# Side-chain replacements in a minibinder against a mobile element protein

The target was a mobile element protein from Alphaproteobacteria, or possibly one domain of it.

Target sequence: MKQYAGIDVSLEYSSVCVVDADGCIVREAKVLSEPDALIAWFAEHGVAMERIGLEACPLSQWLYAGMTKADLAVELIETRHARAAFRTMPVKTDKKDARGIAQLMRLGWFRPVHCKSLPAQEVRALLTARKLIQGKLHDIE

Starting binder, 77 residues: GLSSRERRRLRRRKRRLARRLIYQAFKEMMREIEEVLEKADDDGDDGDSRKKVRSKIISIIKSALNLIDSIIALVLN

Co-folded model of the target and the binder:
């Protein structure tokens, strides 16, 4: 049974949506925005995804690299194309969210972006900034 | 002045606003970095170009962190 996933990446947690071949939602979750957490989540799901969509951004490229190494069928998709595709989708959503991305994966309505890995120094700077910002958010709770 | 209940309600609203603005600042930081990376793909793998790209990314991160600190100071005071 073919299943497709979309991931809406955010600072701490990413939204994950899995749909079947008919576009029905099979599962939704919030998963820590880190490669190991996403890899573990898909492994526990138990059905291999036909395609997993990530909208291109620096954090998504970091996640993509780890997920690809774990042999997950992940695709980076172009932001502008995803936005245009959402406008024409029958599900009537104009936002880039996990559900919309999952439907793009199911329908094949996406343009893959070639992933160019960030150098290690830039990845470390980005992840350090993410940690600092997470800490600041925690401090004002 | 404000009652104890009014002070607590105001602090919660300020915290919600600060959190929203911080998430927006992070999102803008990510967008700016992606624009730098997209431009860098056109320039190739030149050593000087890589130094300029890294410098731009670090500057974007520092500006975002400074903005976030300003949001916290301004909104929660």
């Amino acid at each position: 049974m073919k299943q497709y996933a979309g991931i809406d990446v955010s600072l701490e947690y990413s939204s994950v949506c899995v749909v079947d071949a008919d576009g029905c939602i099979v599962r939704e979750a919030k998963v820590l925005s880190e490669p190991d957490a996403l890899i573990a989540w898909f492994a526990e799901h138990g059905v291999a995804m036909e395609r997993i969509g990530l909208e291109a951004c620096p954090l998504s490229q970091w996640l993509y690299a780890g997920m690809t190494k774990a042999d997950l069928a992940v695709e980076l998709i172009e932001t502008r194309h995803a936005r245009a595709a959402f406008r024409t989708m029958p599900v009537k959503t104009d936002k880039k969210d996990a559900r919309g991305i999952a439907q793009l994966m199911r329908l094949g309505w996406f343009r893959p972006v070639h992933c160019k890995s960030l150098p290690a120094q830039e990845v470390r700077a980005l992840l350090t900034a993410r940690k600092l910002i997470q800490g600041k958010l925690h401090d004002i709770e | 002045g404000l009652s104890s209940r009014e002070r607590r309600r105001l602090r919660r609203r300020k915290r919600r606003l600060a959190r929203r603005l911080i998430y927006q600042a992070f999102k803008e930081m990510m967008r700016e970095i992606e624009e730098v990376l997209e431009k860098a793909d056109d320039d190739g793998d030149d050593g000087d170009s890589r130094k300029k790209v890294r410098s731009k990314i670090i500057s974007i991160i520092k500006s975002a962190l400074n903005l976030i600190d300003s949001i916290i100071a301004l909104v929660l005071n």

The site comprised a target helix running through Gln121 to Ile140, a patch around Pro58, and loop residues including Leu11, Lys116 and Leu118. The binder met it with two helices.

All structures and binding effects were computed, the effects being judged from predicted interfaces, and none was measured. Each candidate was built from and compared with the reference, the best design up to that point. Replacements always refer to the binder.

## 1. p.Asp41Ser and p.Leu65His

With p.Asp41Ser and p.Leu65His, the modelled interface deteriorated sharply. On binder helix 1, Ser41 lost the aspartate's salt bridge to target Lys116. On helix 2, His65 kept the leucine's contacts with target Leu132 and Ile133 and added Ala129, but placed a polar ring among nonpolar groups. Either change could have been costly.

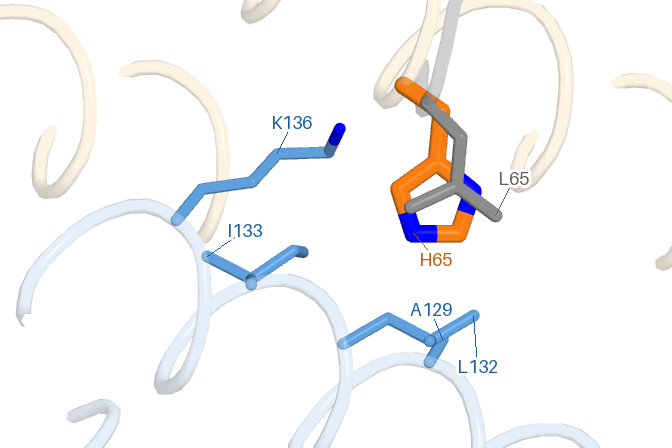
The p.Leu65His replacement beside target Ala129, Leu132, Ile133 and Lys136, with the old side chain gray, the new one orange and target residues blue. In every panel, a dashed line is a polar contact in that particular model; only those that persist from model to model count as bonds in the text.

## 2. p.Arg19Tyr and p.Asp41Phe

The candidate carrying p.Arg19Tyr and p.Asp41Phe ranked far worse and could not be placed reliably. In helix 1, Arg19 had lain against target Leu137 and Ile140 and paired with Glu141, while Asp41 had paired with target Lys116. Neutral aromatic rings could reproduce neither salt bridge, a possible cause.

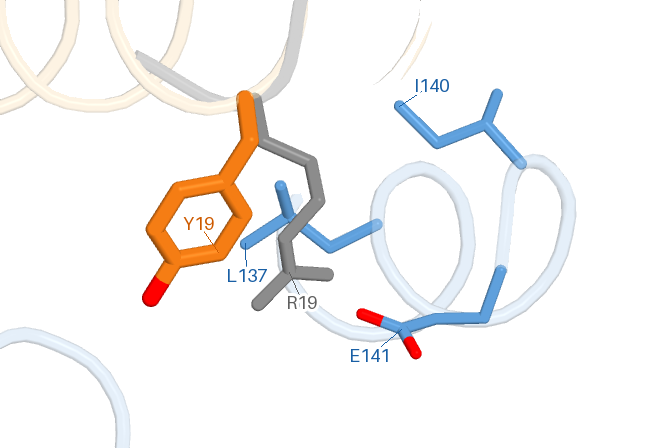
The p.Arg19Tyr replacement, laid onto the earlier design's pose, with target Leu137, Ile140 and Glu141.

## 3. p.Asp41Glu

After p.Asp41Glu, predicted binding was essentially unchanged. The longer acid only grazed target His114 and Lys116, but binder Glu34 took up a salt bridge to that lysine and binder Leu37 moved against it. These contacts may have compensated. The reference was retained.

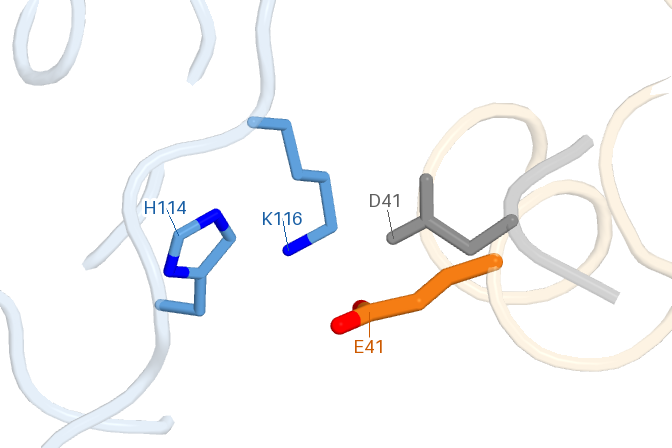
The p.Asp41Glu replacement near target His114 and Lys116.

## 4. p.Met30His

On its own, p.Met30His was computed to be highly unfavorable, leaving the binding orientation uncertain. Met30, in helix 1, had rested on target Cys57, Pro58 and Leu59. A flexible, nonpolar chain probably fitted this patch better than a rigid, polar ring.

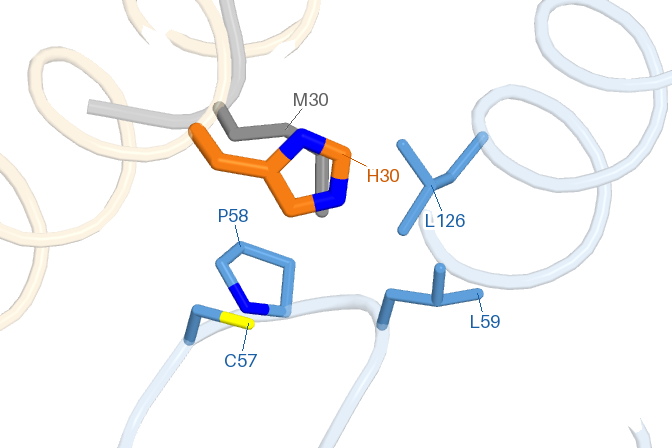
The p.Met30His replacement with target Cys57, Pro58, Leu59 and Leu126.

## 5. p.Phe26Glu and p.Met30Val

Combining p.Phe26Glu with p.Met30Val gave a design predicted to bind much more weakly, with no dependable placement. Phe26, a turn before Met30, had contacted target Leu11, Leu59 and Ile133. A charge facing these hydrophobic residues and a shorter chain facing target Pro58 were both plausible liabilities.

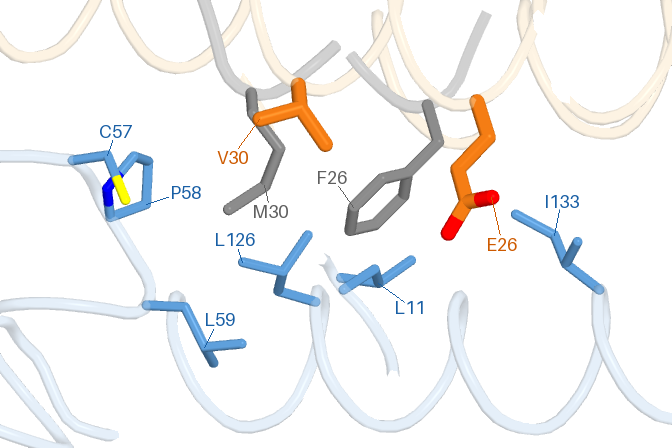
The p.Phe26Glu and p.Met30Val replacements with target Leu11, Cys57, Pro58, Leu59, Leu126 and Ile133.

## 6. p.Leu76Tyr

The p.Leu76Tyr candidate ranked worse. Near the end of helix 2, leucine had leaned on target Ile140, whereas tyrosine merely brushed target Asp139. Binder Glu38 also came near the like-charged target Glu78. The bulky ring may have been awkward here, though the contacts did not establish a cause.

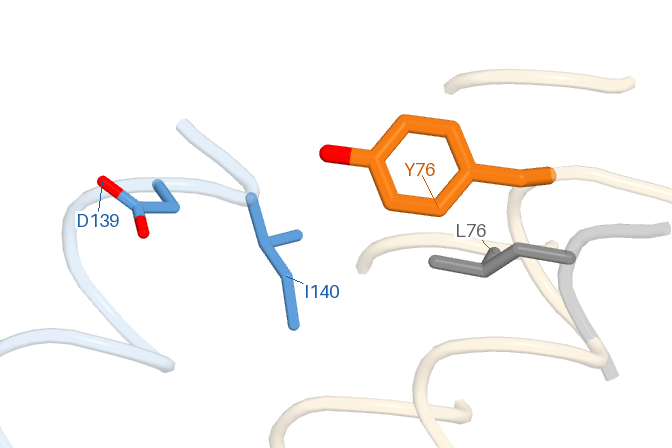
The p.Leu76Tyr replacement near target Asp139 and Ile140.

## 7. p.Ile58Ala and p.Asp69Leu

Together, p.Ile58Ala and p.Asp69Leu made the modelled interface deteriorate greatly. In helix 2, Ala58 gave up a marginal contact with target Ala125, and Leu69 still touched target Lys136 but could not form the aspartate's salt bridge. Losing that charge pair may have mattered, as might reduced support within the binder at position 58.

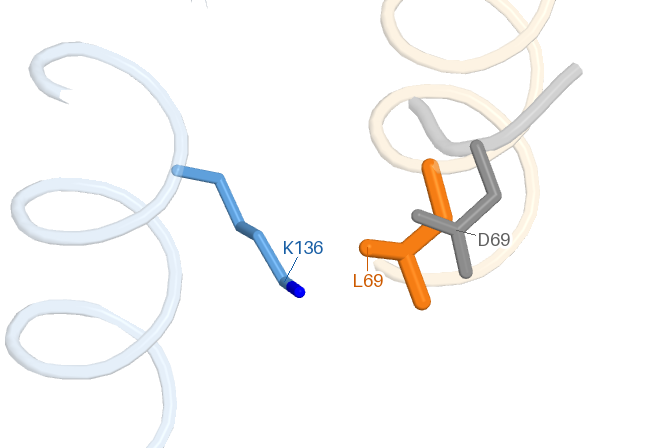
The p.Asp69Leu replacement beside target Lys136.

## 8. p.Met29Phe and p.Glu34Arg

The pair p.Met29Phe and p.Glu34Arg was computed to be unfavorable. Phe29 met target Ile133, where methionine had only skimmed Leu126. Arg34 stayed on target Pro58, added Ala56, and exchanged a hydrogen bond to Gln61 for one to Thr79. However, binder Arg54, Leu65 and Ile72 each lost a contact, suggesting that the larger helix 1 residues disturbed the seating of helix 2.

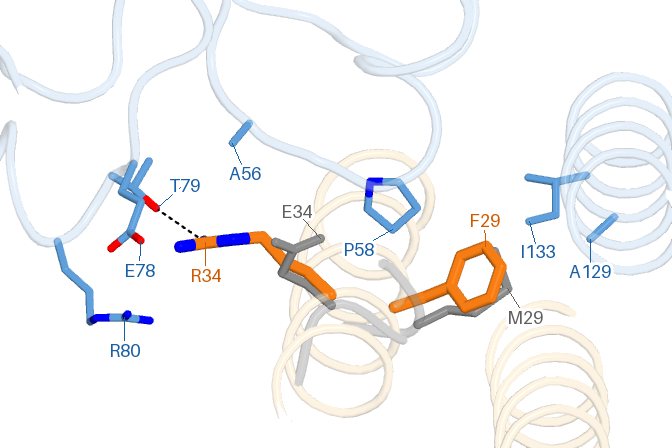
The p.Glu34Arg and p.Met29Phe replacements with target Ala56, Pro58, Glu78, Thr79, Arg80, Ala129 and Ile133.

## 9. p.Met30Ile and p.Glu34Met

With p.Met30Ile and p.Glu34Met, the binder was predicted to bind more weakly. Ile30 kept target Cys57 and reached Leu126 but left Pro58 and Leu59. Met34 also moved from target Pro58 to Cys57, losing the hydrogen bond to Gln61. Poorer coverage of the proline and the missing polar link were both possible explanations.

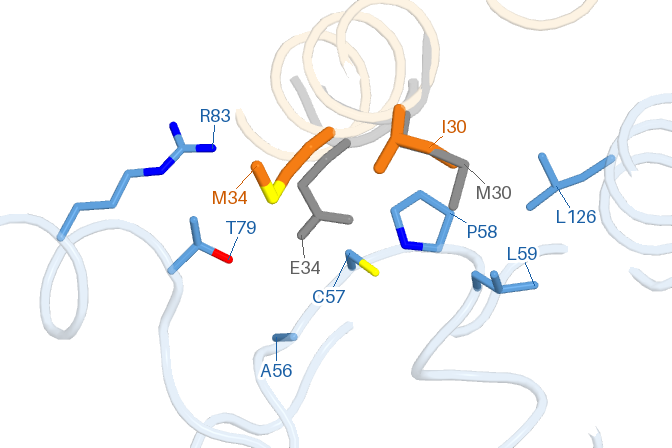
The p.Glu34Met and p.Met30Ile replacements with target Ala56, Cys57, Pro58, Leu59, Thr79, Arg83 and Leu126.

## 10. p.Arg19Glu

The charge reversal p.Arg19Glu ranked far worse, and no trustworthy arrangement emerged. Arginine had combined nonpolar contact along target Leu137 and Ile140 with a salt bridge to Glu141. Glutamate offered less reach and would be expected to repel that acid.

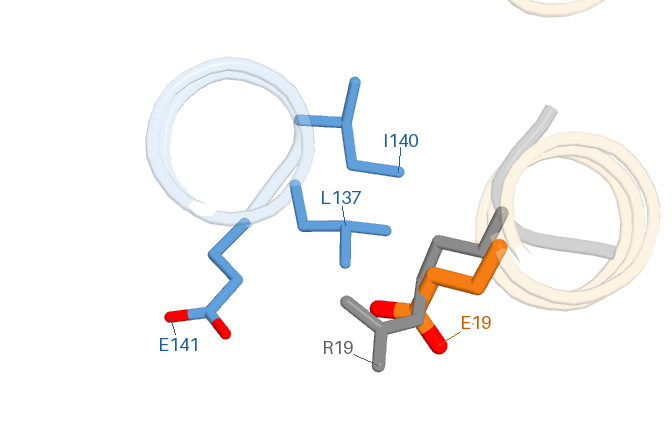
The p.Arg19Glu replacement with target Leu137, Ile140 and Glu141.

## 11. p.Met30Val and p.Arg54Asn

The modelled interface deteriorated markedly with p.Met30Val and p.Arg54Asn. Val30 scarcely reached target Cys57 and Pro58 and lost Leu59. In helix 2, Asn54 remained against target Glu122 but lacked the arginine's hydrogen bond to Gln121. Both side chains were smaller and may have covered too little surface.

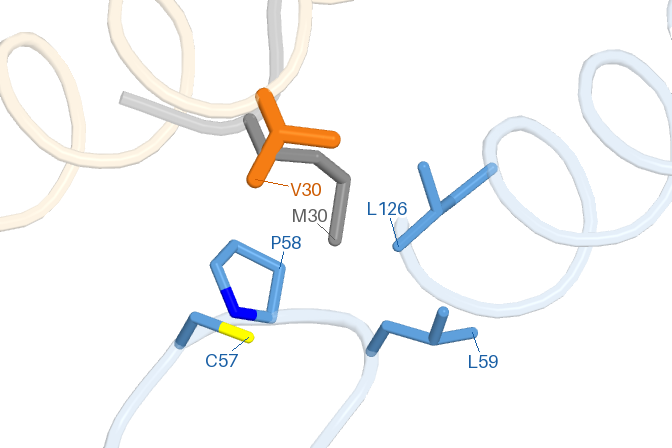
The p.Met30Val replacement with target Cys57, Pro58, Leu59 and Leu126.

## 12. p.Arg50Leu

Introducing p.Arg50Leu was computed to be unfavorable. Early in helix 2, arginine had made only glancing contact with target Pro119, and leucine had no persistent partner. So small a loss hardly explained the result, although positive charge may have been useful near target Glu122.

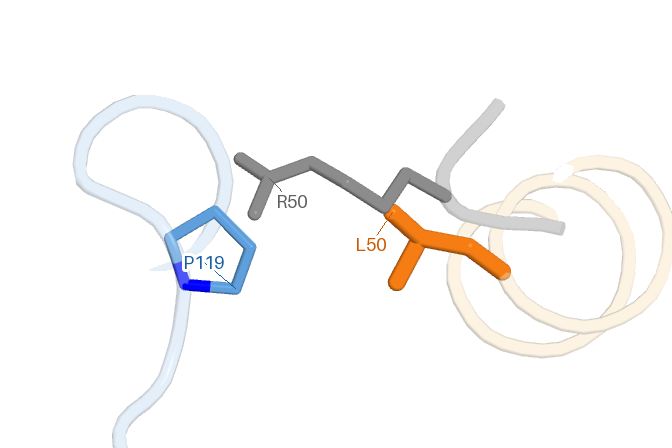
The p.Arg50Leu replacement near target Pro119.

## 13. p.Glu34Gln and p.Leu76Lys

With p.Glu34Gln and p.Leu76Lys, the modelled interface improved. Gln34 preserved the hydrogen bond to target Gln61 while shifting from Pro58 to Ala56 and Cys57, where a neutral amide may have been easier to accommodate than an acid. Lys76 made no lasting target contact, so the leucine's contact with target Ile140 appeared dispensable. Binder Glu38 again approached target Glu78, without preventing the gain.

Neither replacement could be credited alone, and both were carried into the new reference.

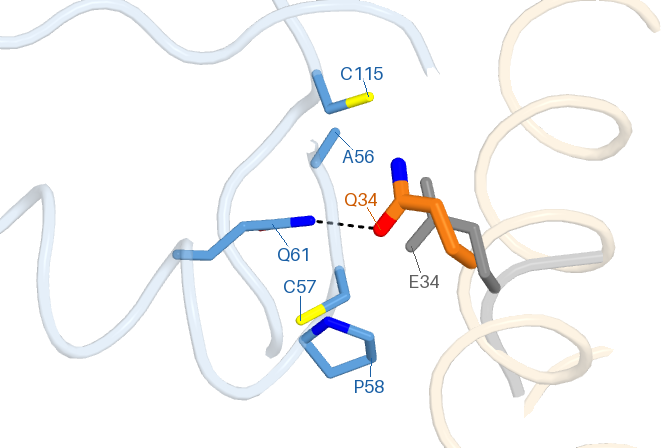
The p.Glu34Gln replacement with target Ala56, Cys57, Pro58, Gln61 and Cys115.

## 14. p.Phe26Leu and p.Ile68Leu

The candidate with p.Phe26Leu and p.Ile68Leu was predicted to bind far more weakly, and its position was unresolved. Phe26 had covered target Leu11 and Leu59, while Ile68 on helix 2 had met target Ile133. Both replacements remained hydrophobic, suggesting that size or shape mattered at one or both positions.

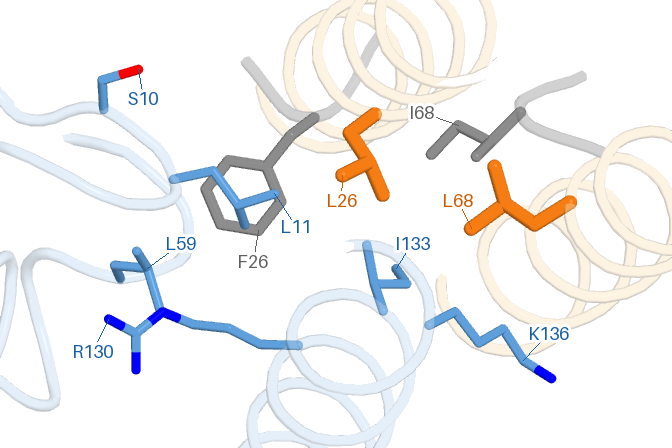
The p.Phe26Leu and p.Ile68Leu replacements with target Ser10, Leu11, Leu59, Arg130, Ile133 and Lys136.

## 15. p.Gln34Ile and p.Asp69Tyr

Pairing p.Gln34Ile with p.Asp69Tyr was computed to be strongly unfavorable, yielding no reliable binding geometry. Isoleucine could not supply the glutamine's hydrogen bond to target Gln61, nor tyrosine the aspartate's salt bridge to target Lys136. The result was consistent with candidates 7 and 9, which had each lost one of these links.

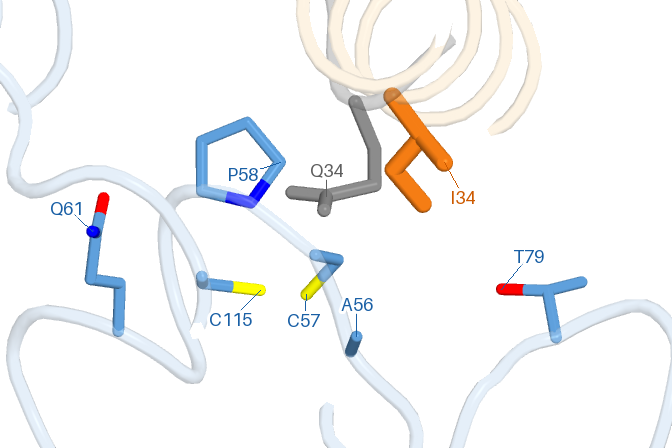
The p.Gln34Ile replacement with target Ala56, Cys57, Pro58, Gln61, Thr79 and Cys115.

## 16. p.Ile57Leu

The p.Ile57Leu candidate ranked about level with the reference, which was kept. In helix 2, isoleucine had lightly touched target Leu118 and Glu122, whereas leucine sat more fully against Glu122. The position apparently tolerated either branching pattern.

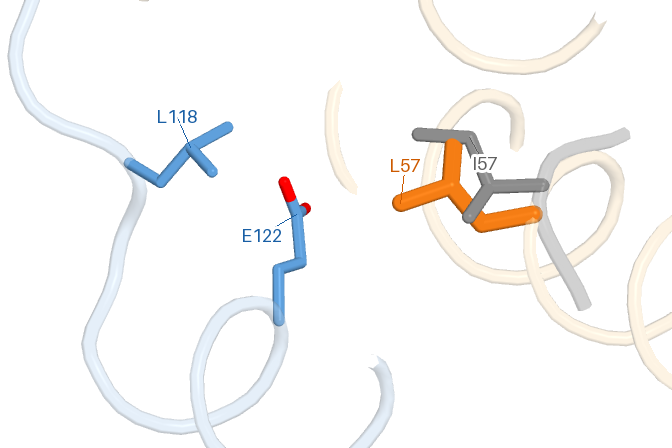
The p.Ile57Leu replacement with target Leu118 and Glu122.

## 17. p.Arg15Val and p.Leu37Phe

Applying p.Arg15Val and p.Leu37Phe to helix 1 left the modelled interface about as good as before. Val15 made firmer contact with target Ile140, which binder Arg19 no longer touched. Phe37 extended the leucine's contact with target Leu118 to Lys116 and Ser117. The added contacts brought no net predicted benefit, and neither replacement was kept.

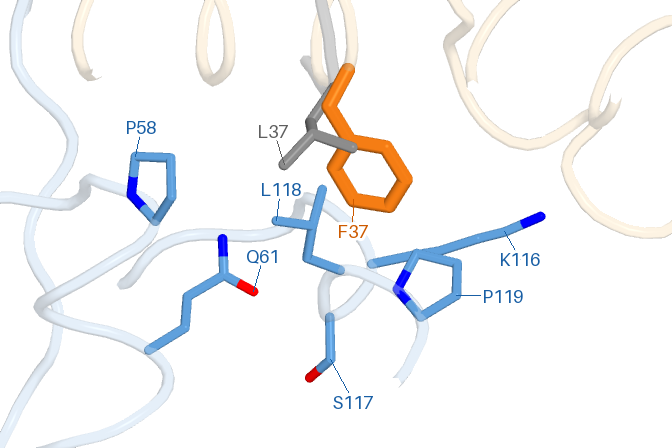
The p.Leu37Phe replacement with target Pro58, Gln61, Lys116, Ser117, Leu118 and Pro119.

## 18. p.Arg54Phe

With p.Arg54Phe alone, the design was predicted to bind more tightly. Arginine had formed a salt bridge with target Glu122 in the reference, whereas the ring lay across Gln121 and Glu122, plausibly covering their nonpolar stems.

Binder Met29, Ile33 and Gln34 also gained contacts with target Ile133, Leu126 and Pro58, respectively. Binder Glu38 no longer sat near target Glu78, although binder Asp45 lost a salt bridge to target Lys116. Better overall packing may have outweighed the lost charge pairs. This candidate became the reference.

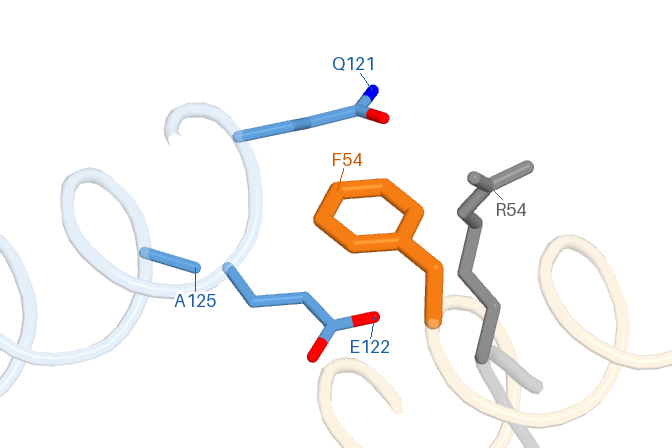
The p.Arg54Phe replacement with target Gln121, Glu122 and Ala125.

## 19. p.Ile72Val

Shortening a helix 2 side chain through p.Ile72Val was computed to be roughly neutral. Valine retained target Ile140 but lost Lys136, and binder Ile33 parted from target Leu126. Neither contact appeared essential, and the reference stood.

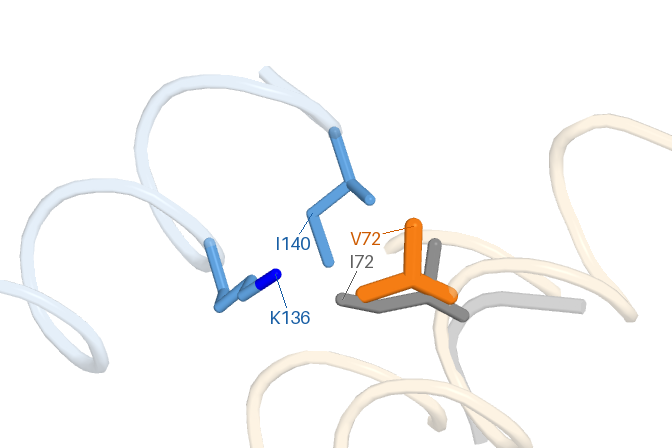
The p.Ile72Val replacement with target Lys136 and Ile140.

## Final design and target preferences

Candidate 18 was the best overall, carrying p.Glu34Gln, p.Arg54Phe and p.Leu76Lys. It ranked far better than the starting binder, and its interface was predicted with confidence.

Final sequence: GLSSRERRRLRRRKRRLARRLIYQAFKEMMREIQEVLEKADDDGDDGDSRKKVFSKIISIIKSALNLIDSIIALVKN

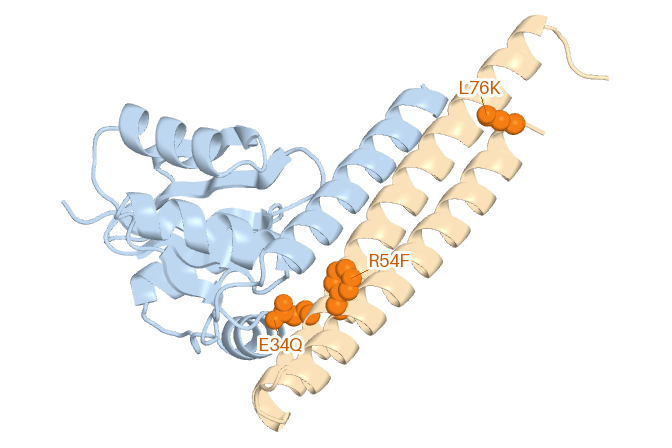
The whole final complex, with the target pale blue, the binder pale orange and side chains that differ from the start as orange spheres.

The predictions favored a hydrophobic center, with binder Phe26 against target Leu11, binder Met30 against target Pro58, and binder Leu65 and Ile68 against target Ile133. Every candidate altering these positions ranked worse, although only position 30 was changed alone. Binder Ile22, Tyr23 and Ile61 added contacts but were never varied. At position 54, a broad aromatic face over target Gln121 and Glu122 was preferred to arginine.

Around this center, the predictions favored specific polar partners. In the final model, binder Arg19 hydrogen-bonded to the backbone of target Leu137, and binder Gln34 to target Gln61. Binder Arg50 formed a salt bridge with target Glu122, as did binder Asp69 with target Lys136. Positions 41, 57 and 72 tolerated conservative replacements.

The predictions argued against polar or shortened side chains in the hydrophobic center, an acid at position 19, tyrosine at 76, and nonpolar replacements that removed the polar partners at 34, 50 or 69.